# Supplementary Note: Sequence Changes in a Minibinder Directed at Bacterial Shikimate Kinase

The target was bacterial shikimate kinase, an enzyme that uses ATP to phosphorylate shikimate on the route to aromatic amino acids. The sequence used may be one domain of it.

Target sequence: MSKIILVGMMGSGKSTVGKLLAEYLDLPFEDTDVMLQRRLGRSIPQIFQMYGEDAFRQHENSVLQCIDDSDGILATGGGIVVRDDNWDEFKRIGMTVWLDVNDTVLKDRLDKSLKRRPLLEYEDWEIRLDNLLNARRPLYAKADFRVEVTEDGFDNVVRQIVEKLAP

The site combined several surfaces. A glycine-rich loop around target M10 and G11 led into a helix bearing K14. Beside it lay a nonpolar patch formed by target I44, P45, F48 and F56, and further along were L110, W125, L129 and L132, with the basic residues R57, R109, R116 and R136 nearby.

The binder was a 77-residue helical minibinder, and helices 2, 3 and 4 made most of its contacts.

Starting binder sequence: MKELAELFKGLNPNEFAQKAVELFEEMMADGESAEELEDFMYAIMRLALIKGHAPYPSVEFALDYMDRKTQEAKEAQ

Here is the predicted structure of the unmutated complex.
Amino acid sequence: MSKIILVGMMGSGKSTVGKLLAEYLDLPFEDTDVMLQRRLGRSIPQIFQMYGEDAFRQHENSVLQCIDDSDGILATGGGIVVRDDNWDEFKRIGMTVWLDVNDTVLKDRLDKSLKRRPLLEYEDWEIRLDNLLNARRPLYAKADFRVEVTEDGFDNVVRQIVEKLAP
Amino acid sequence: MKELAELFKGLNPNEFAQKAVELFEEMMADGESAEELEDFMYAIMRLALIKGHAPYPSVEFALDYMDRKTQEAKEAQ
Repeated sequence: MSKIILVGMMGSGKSTVGKLLAEYLDLPFEDTDVMLQRRLGRSIPQIFQMYGEDAFRQHENSVLQCIDDSDGILATGGGIVVRDDNWDEFKRIGMTVWLDVNDTVLKDRLDKSLKRRPLLEYEDWEIRLDNLLNARRPLYAKADFRVEVTEDGFDNVVRQIVEKLAP
Repeated sequence: MKELAELFKGLNPNEFAQKAVELFEEMMADGESAEELEDFMYAIMRLALIKGHAPYPSVEFALDYMDRKTQEAKEAQ
């Protein structure tokens, strides 16, 4: 078995699911965003001041190039799926699992932040979220497996992944 | 939310991401609960969507960072 690589939008539980899965399988856990920060040797604000989008994406790819195919769990940043050369690296190092957060769950979480503040009728974030998801869903769909994230919690997600790994 | 939107007025995606992380880290240093951190993170995500910043890598990185730290805070409580 090679790396198990978790891809998905923010809120899909990549880090939490990855840690739980690593604990269950007794495997090491790593996160590409943590590796990127370590590699660049900068605070998060400094990283944003120093790099444009293309350079940031190149550094993401460089982090993947340094990862071998030994057994382990790898959580990734939500946008790492955008570049084709990152998918070449994913193929080299292991299998990909798309943590597909249910649209209703994600929208409920976003609506929850509104309950602490007045509703703003001119906010169109739902349409913009739909546009982002529609743009990203075909990229995440390139993953070897898909697992849906629902209100049942991250332990249920881990069980589904383990079931897919079992012969 | 009006006050939050005012703090982010006129910022490009990198400046937006930087400001979001700075405020989030202040909240962590002040001992804000995991629930408060989570609410802030989702408010930032909404604001990023409204402003068209959500697909930018700096903003995605910031949101993933905040999500990771929020989950860590939930585990500690």

No binder described here was ever made or assayed; the structures and the effects on binding are all computed predictions. Each mutant was compared with the current lead, the best design up to that point, and replaced it only if predicted to bind better.

## 1. D39Y+M45L

Looking at D39Y+M45L, the predicted binding verdict was neutral, and the starting design remained the current lead. Both positions lie on binder helix 3. D39 had packed on target R116 and formed a salt bridge with it, whereas Y39 packed on target K112 and S113. L45 kept the contacts of M45 with target M10 and L110. The new tyrosine packing may have offset the lost charge pair.

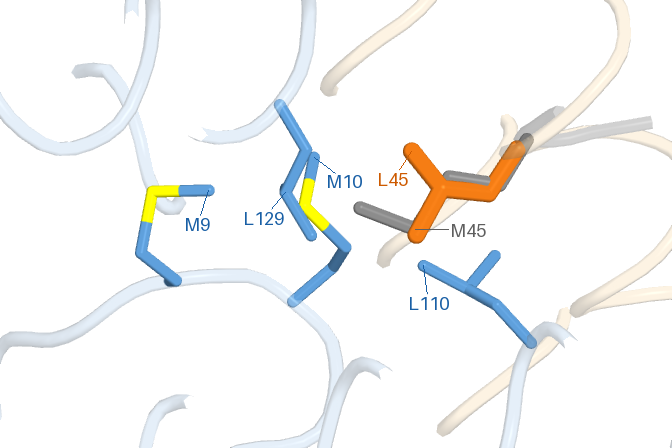
Close-up of M45L near target M10 and L110, with the old side chain in gray, the new one in orange and the target's residues in blue. Throughout, dashed lines are the polar contacts of just the one model drawn; the text goes by what most predictions agree on, which may be fewer bonds.

## 2. P55F+Y65R

The way I see it, P55F+Y65R was a predicted loss for binding, and the current lead stood. Loop residue P55 had only brushed target R57, L132 and R136; F55 packed on target L132 and A135. On helix 4, Y65 had packed on target I44, but R65 held no lasting contact. Binder F61 also lost its packing on target F48, and this loss of nonpolar contact may have contributed.

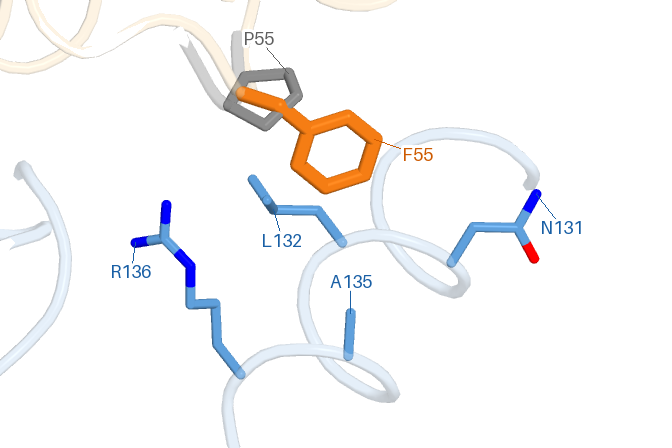
Close-up of P55F near target L132, A135 and R136.

## 3. E36Q+Y65M

Relative to the current lead, E36Q+Y65M made the binder a predicted equivalent binder of the target, so neither replacement was kept. E36, on helix 3, lost its salt bridge with target R116 on becoming glutamine. M65, on helix 4, lost the packing of Y65 on target I44. Binder L4 and A43 gained packing on target L119. Binder E35 and D39 still paired with R116, which may explain why losing one acid cost little.

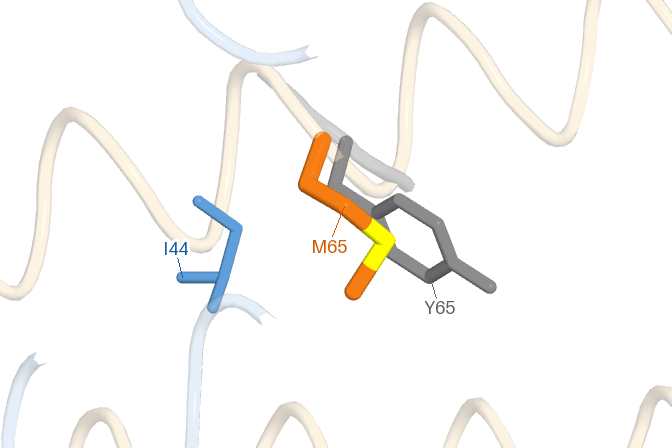
Close-up of Y65M near target I44.

## 4. A17Y+D64L

A17Y+D64L, applied to this binder, was predicted to yield a looser binder of the target, and the current lead was retained. Y17, on helix 2, still packed on target F48, as A17 had. On helix 4, the D64 side chain had formed a salt bridge with target K14 and a hydrogen bond to the backbone of G78, despite lying close to the like-charged D33. L64 instead packed on target M9, M10 and G78. Leucine cannot pair with the lysine's charge, a likely contributor to the decline.

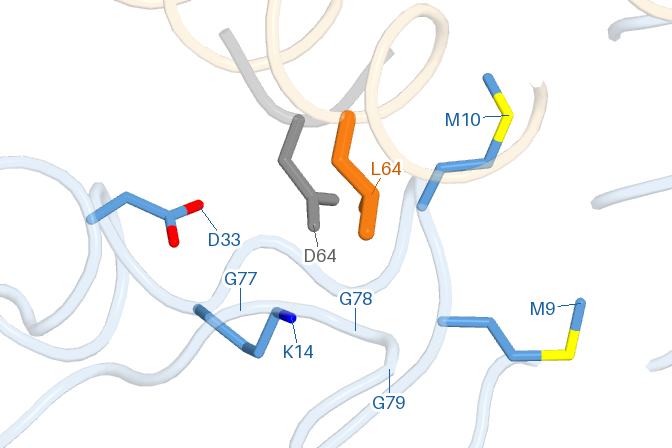
Close-up of D64L near target K14, D33 and G78.

## 5. D39S+A43S+M45F

A change was made to the binder on helix 3: D39S+A43S+M45F. The predicted outcome for binding was an improvement, and all three replacements entered the current lead. S39 gave up the salt bridge with target R116 and, like S43, only grazed target S113. F45 kept the packing of M45 on target M10 and L110 and added L132. Elsewhere, binder S58 gained hydrogen bonds to target E53. The larger nonpolar contact of phenylalanine is a plausible reason, though the three replacements were not separated.

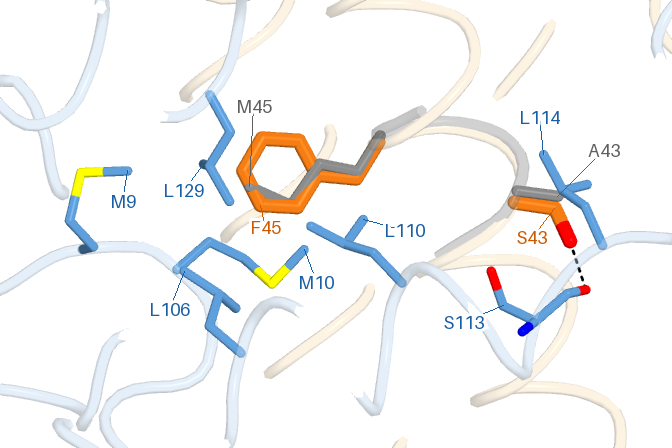
Close-up of M45F and A43S near target M10, L110 and S113.

## 6. K2Y+E60D+E75D

Looking at K2Y+E60D+E75D, the predicted binding verdict was neutral, and the current lead was unchanged. In the N-terminal loop, Y2 packed on target L120, where K2 had merely grazed L119. On helix 4, E60 had a salt bridge with target R136, and D60 paired with both R57 and R136. E75 had lightly touched target T16 and K19, and D75 lost even that. Aspartate kept the negative charge at position 60, consistent with the small effect.

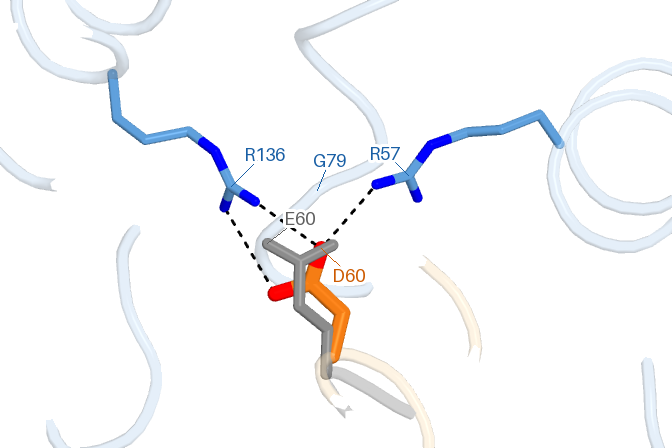
Close-up of E60D near target R57 and R136.

## 7. F45M+D67E

The way I see it, F45M+D67E was a predicted loss for binding, and F45 and D67 stayed in the current lead. M45 kept target M10 and L110 but lost L132. On helix 4, the D67 side chain had hydrogen-bonded to the backbone of target G11; E67 packed on G11 and bonded to the backbone of G13 instead. Binder Y42 also lost its hydrogen bond to target R109. Losing the aromatic ring at position 45 may have contributed, but the two replacements came together.

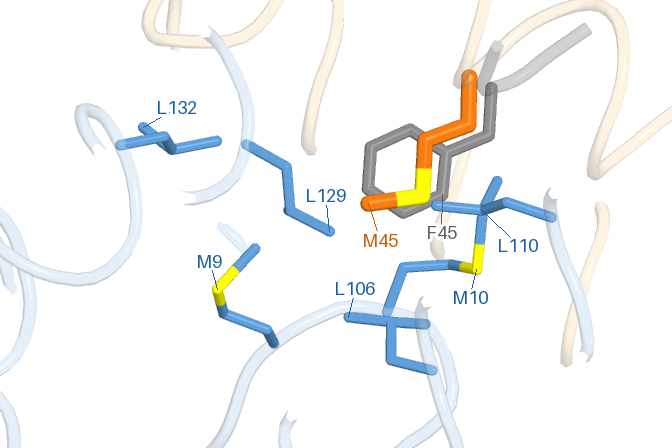
Close-up of F45M near target M10, L110 and L132.

## 8. K9A+D67N

Relative to the current lead, K9A+D67N made the binder a predicted poorer binder of the target, and neither replacement was kept. Position 9, in a loop, had no steady target contact before or after. D67 lost its side-chain hydrogen bond to the backbone of target G11, and N67 found no lasting partner. Binder N14 and F45 also lost packing on target F48 and L132, respectively. Asparagine is polar but lacks the acid's charge, which may be why it failed to replace aspartate here.

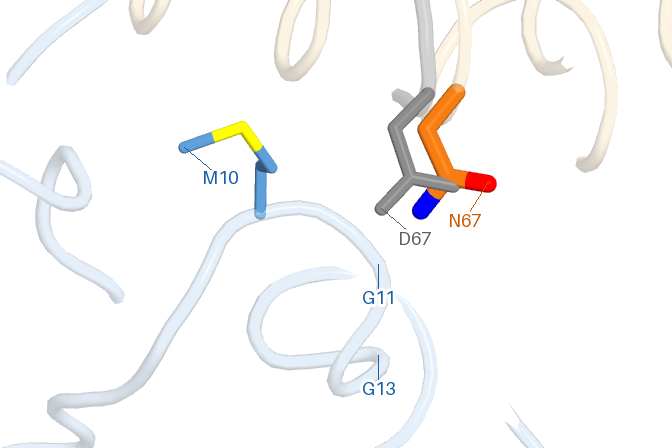
Close-up of D67N near target G11.

## 9. A5L+I50L+L63V

A5L+I50L+L63V, applied to this binder, was predicted to yield a looser binder of the target, so the current lead held. L5, on helix 1, gained packing on target L120. On helix 3, L50 kept target W125 and the backbone hydrogen bond to R128, and added packing on E123 and D124. V63, on helix 4, still packed on target M10. The contacts at the replaced positions therefore do not explain the decline. Binder Y42, however, lost its packing on M10 and its hydrogen bond to R109.

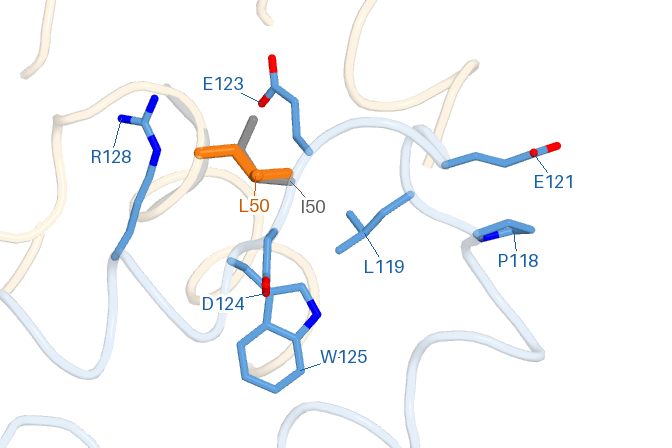
Close-up of I50L near target E123, D124, W125 and R128.

## 10. Q18A+Y56S+D67E

A change was made to the binder: Q18A+Y56S+D67E. The predicted outcome for binding was no change, and the current lead carried on without them. On helix 2, A18 kept the packing of Q18 on target P45 and added F48. In the loop before helix 4, S56 lost the packing of Y56 on target E53. E67 preserved the side-chain hydrogen bond to the backbone of target G11, as might be expected when one acid replaces another.

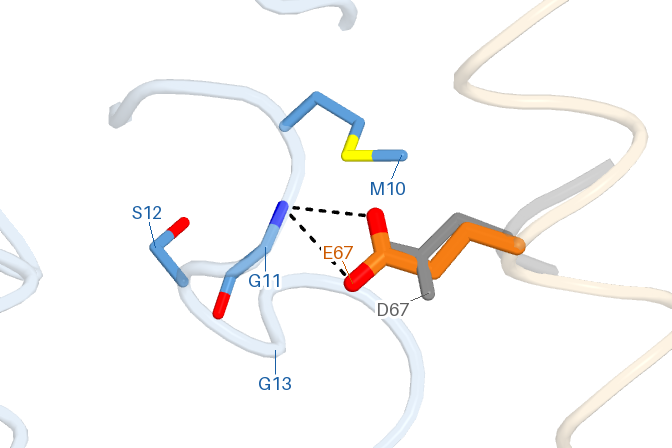
Close-up of D67E near target G11.

## 11. G52L+F61Q

Looking at G52L+F61Q, the predicted binding verdict was strongly unfavorable, and the current lead was kept. G52, in a loop, had barely met target R128, and L52 had no steady contact. F61, on helix 4, had packed on target D33, L36, Q37, I44, F48 and F56; Q61 retained only F48 and F56. Binder N14 and Q18 also lost packing on target F48 and P45. A polar glutamine is a poor match for this largely nonpolar pocket, the likeliest reason for the large drop.

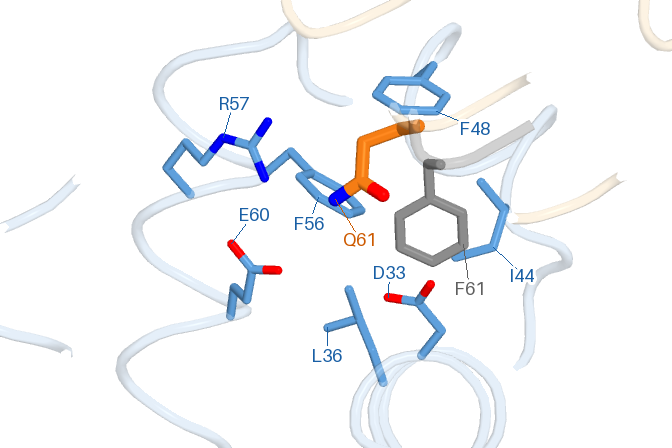
Close-up of F61Q near target I44, F48 and F56.

## 12. P55A+P57A

The way I see it, P55A+P57A was a predicted gain for binding, and both replacements joined the current lead. A55, in the loop, made only light contacts, much as P55 had. At the start of helix 4, A57 kept the packing of P57 on target F56 and R57 and gained a backbone hydrogen bond to E53. Binder N14 gained a side-chain hydrogen bond to the backbone of target Y51, while S58 lost its bonds to E53. Proline's backbone is less able to hydrogen-bond than alanine's, which may have favored A57, although the pair was not separated.

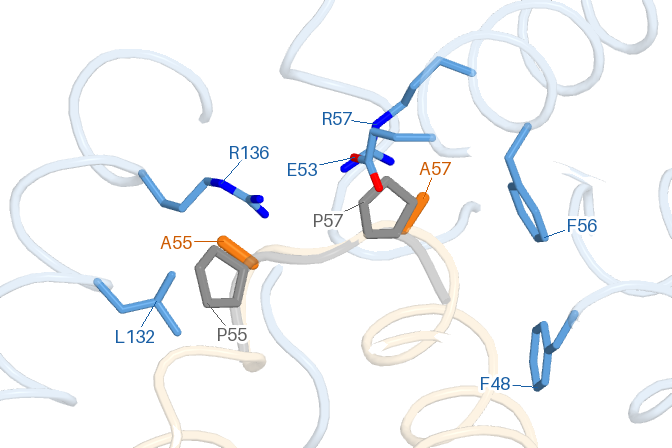
Close-up of P57A and P55A near target E53, F56 and R57.

## 13. V21Y+L49M

Relative to the current lead, V21Y+L49M made the binder a predicted equivalent binder of the target, and V21 and L49 were retained. On helix 2, Y21 kept the packing of V21 on target I44 and P45 and added F48. On helix 3, M49 gave up target W125, kept R128 and L129, and gained L110 and L132. Both positions still made nonpolar contacts, consistent with the neutral result.

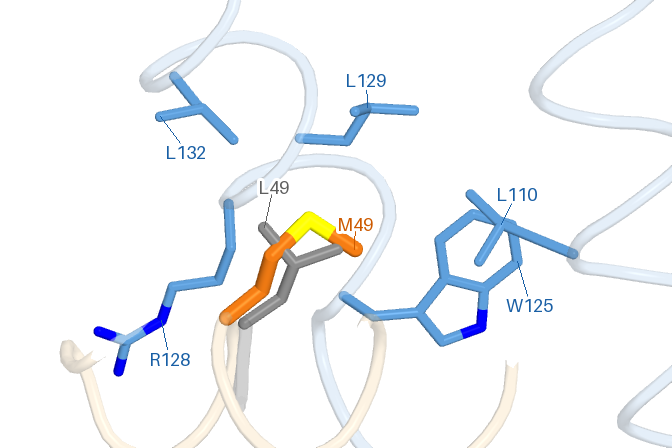
Close-up of L49M near target L110, W125, L129 and L132.

## 14. E22Q+A55Q

E22Q+A55Q, applied to this binder, was predicted to yield a binder equivalent to the current lead, which stayed as it was. E22, on helix 2, had only skimmed target P45, and Q22 held nothing steadily. Q55, in the loop, formed a backbone hydrogen bond to target R136 in place of A55's light contacts. Neither original side chain had been strongly engaged, so there was probably little to lose.

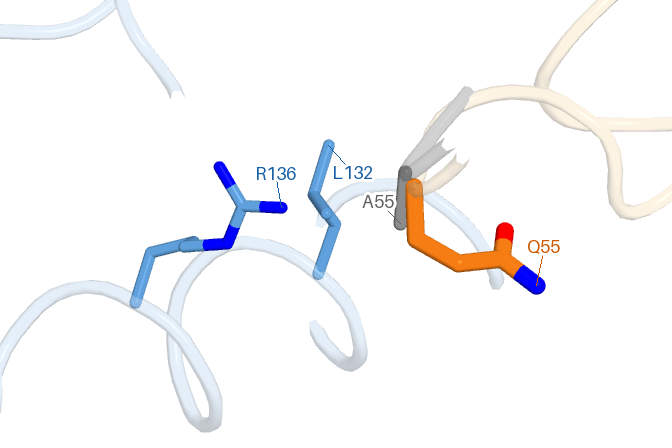
Close-up of A55Q near target L132 and R136.

## 15. Q18A+E36D+D67E

A change was made to the binder: Q18A+E36D+D67E. The predicted outcome for binding was no change, and the current lead did not take them up. On helix 2, A18 kept target P45 but lost F48 and Q49. On helix 3, D36 formed a salt bridge with target R116, which E36 had only grazed. E67, on helix 4, kept the hydrogen bond to the backbone of target G11 and packed on M10. Negative charge was preserved at positions 36 and 67, which may have helped hold binding level.

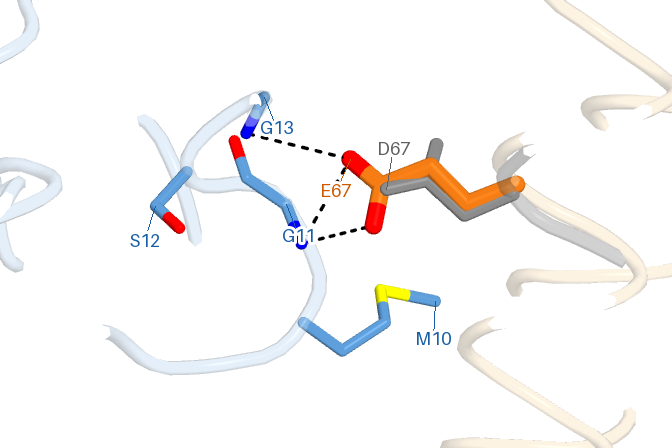
Close-up of D67E near target M10 and G11.

## 16. A17P+D64L

Looking at A17P+D64L, the predicted binding verdict was strongly unfavorable, and the current lead remained. P17 lost the packing of A17 on target F48. L64 packed on target M10 and G77 but lost D64's salt bridge with K14 and its hydrogen bond to the backbone of G78. Nearby, binder N14 lost its hydrogen bonds to the backbone of target F48 and Y51. Proline tends to disrupt helices, which could account for the losses around position 17, while L64 may have added to the harm.

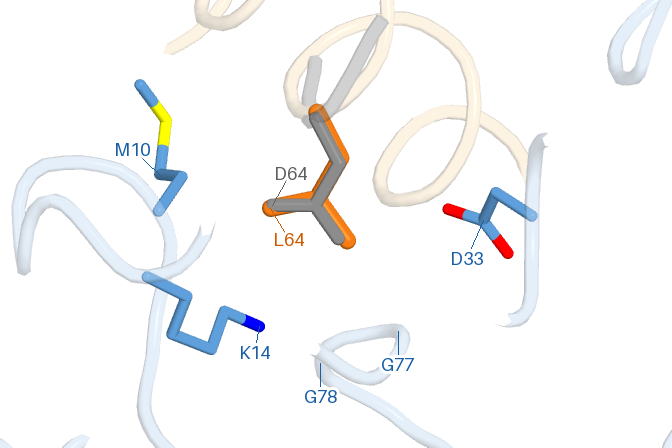
Close-up of D64L near target M10, K14 and G77.

## 17. A57W+S58I+D67R

The way I see it, A57W+S58I+D67R was a large predicted loss for binding, and none of it was carried forward. All three positions lie on helix 4. W57 packed on target I47, G52, E53 and F56 but lost the backbone hydrogen bond to E53. I58 kept the packing of S58 on F48. R67 lost the bond to the backbone of target G11; it gained a salt bridge with D31 and a hydrogen bond to S15, but sat close to K14. Repulsion between those like charges may have contributed, though no single replacement can be blamed.

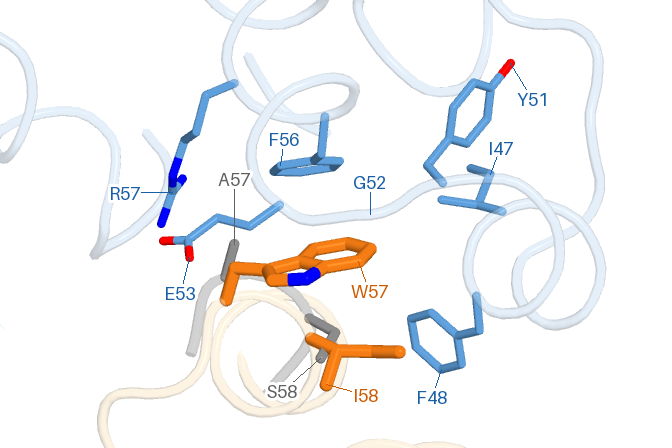
Close-up of A57W and S58I near target I47, F48, E53 and F56.

## Final design and what the target favors

The best design overall was the lead from mutant 12, carrying D39S, A43S, M45F, P55A and P57A. It was predicted to bind far better than the starting design.

Final binder sequence: MKELAELFKGLNPNEFAQKAVELFEEMMADGESAEELESFMYSIFRLALIKGHAAYASVEFALDYMDRKTQEAKEAQ

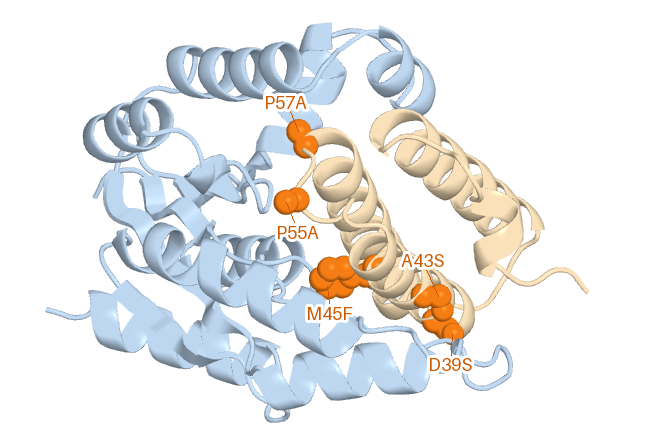
The whole final complex, with the target in pale blue, the binder in pale orange and the side chains that differ from the start as orange spheres.

The predictions favored a large nonpolar side chain at binder position 61, facing target I44, F48 and F56; glutamine there accompanied a large loss. Position 45 appeared to suit phenylalanine against target M10, L110 and L132, although it was always changed alongside other positions.

Near the glycine-rich loop, the predictions favored acids. Position 67 seemed to need one that could reach the backbone of target G11. Glutamate was tolerated in two mutants, its one decline coming together with F45M, while asparagine and arginine appeared only in weaker mutants. Aspartate at position 64 paired with target K14, and leucine there accompanied both declines in which it was tried, each time with a change at position 17.

On helix 2, a small residue at position 17 fitted against target F48, and proline is best avoided there. Alanine at position 57 suited the surface near target E53 and F56, whereas tryptophan came with a large loss in a triple replacement. Positions 18, 21, 36 and 49 tolerated the conservative changes tried, leaving room for variation. Overall, the predictions favored a binder that fills the nonpolar patches, sets acids beside the glycine-rich loop and K14, and avoids polar side chains in the pocket, added positive charge near K14 and proline within the contacting helix.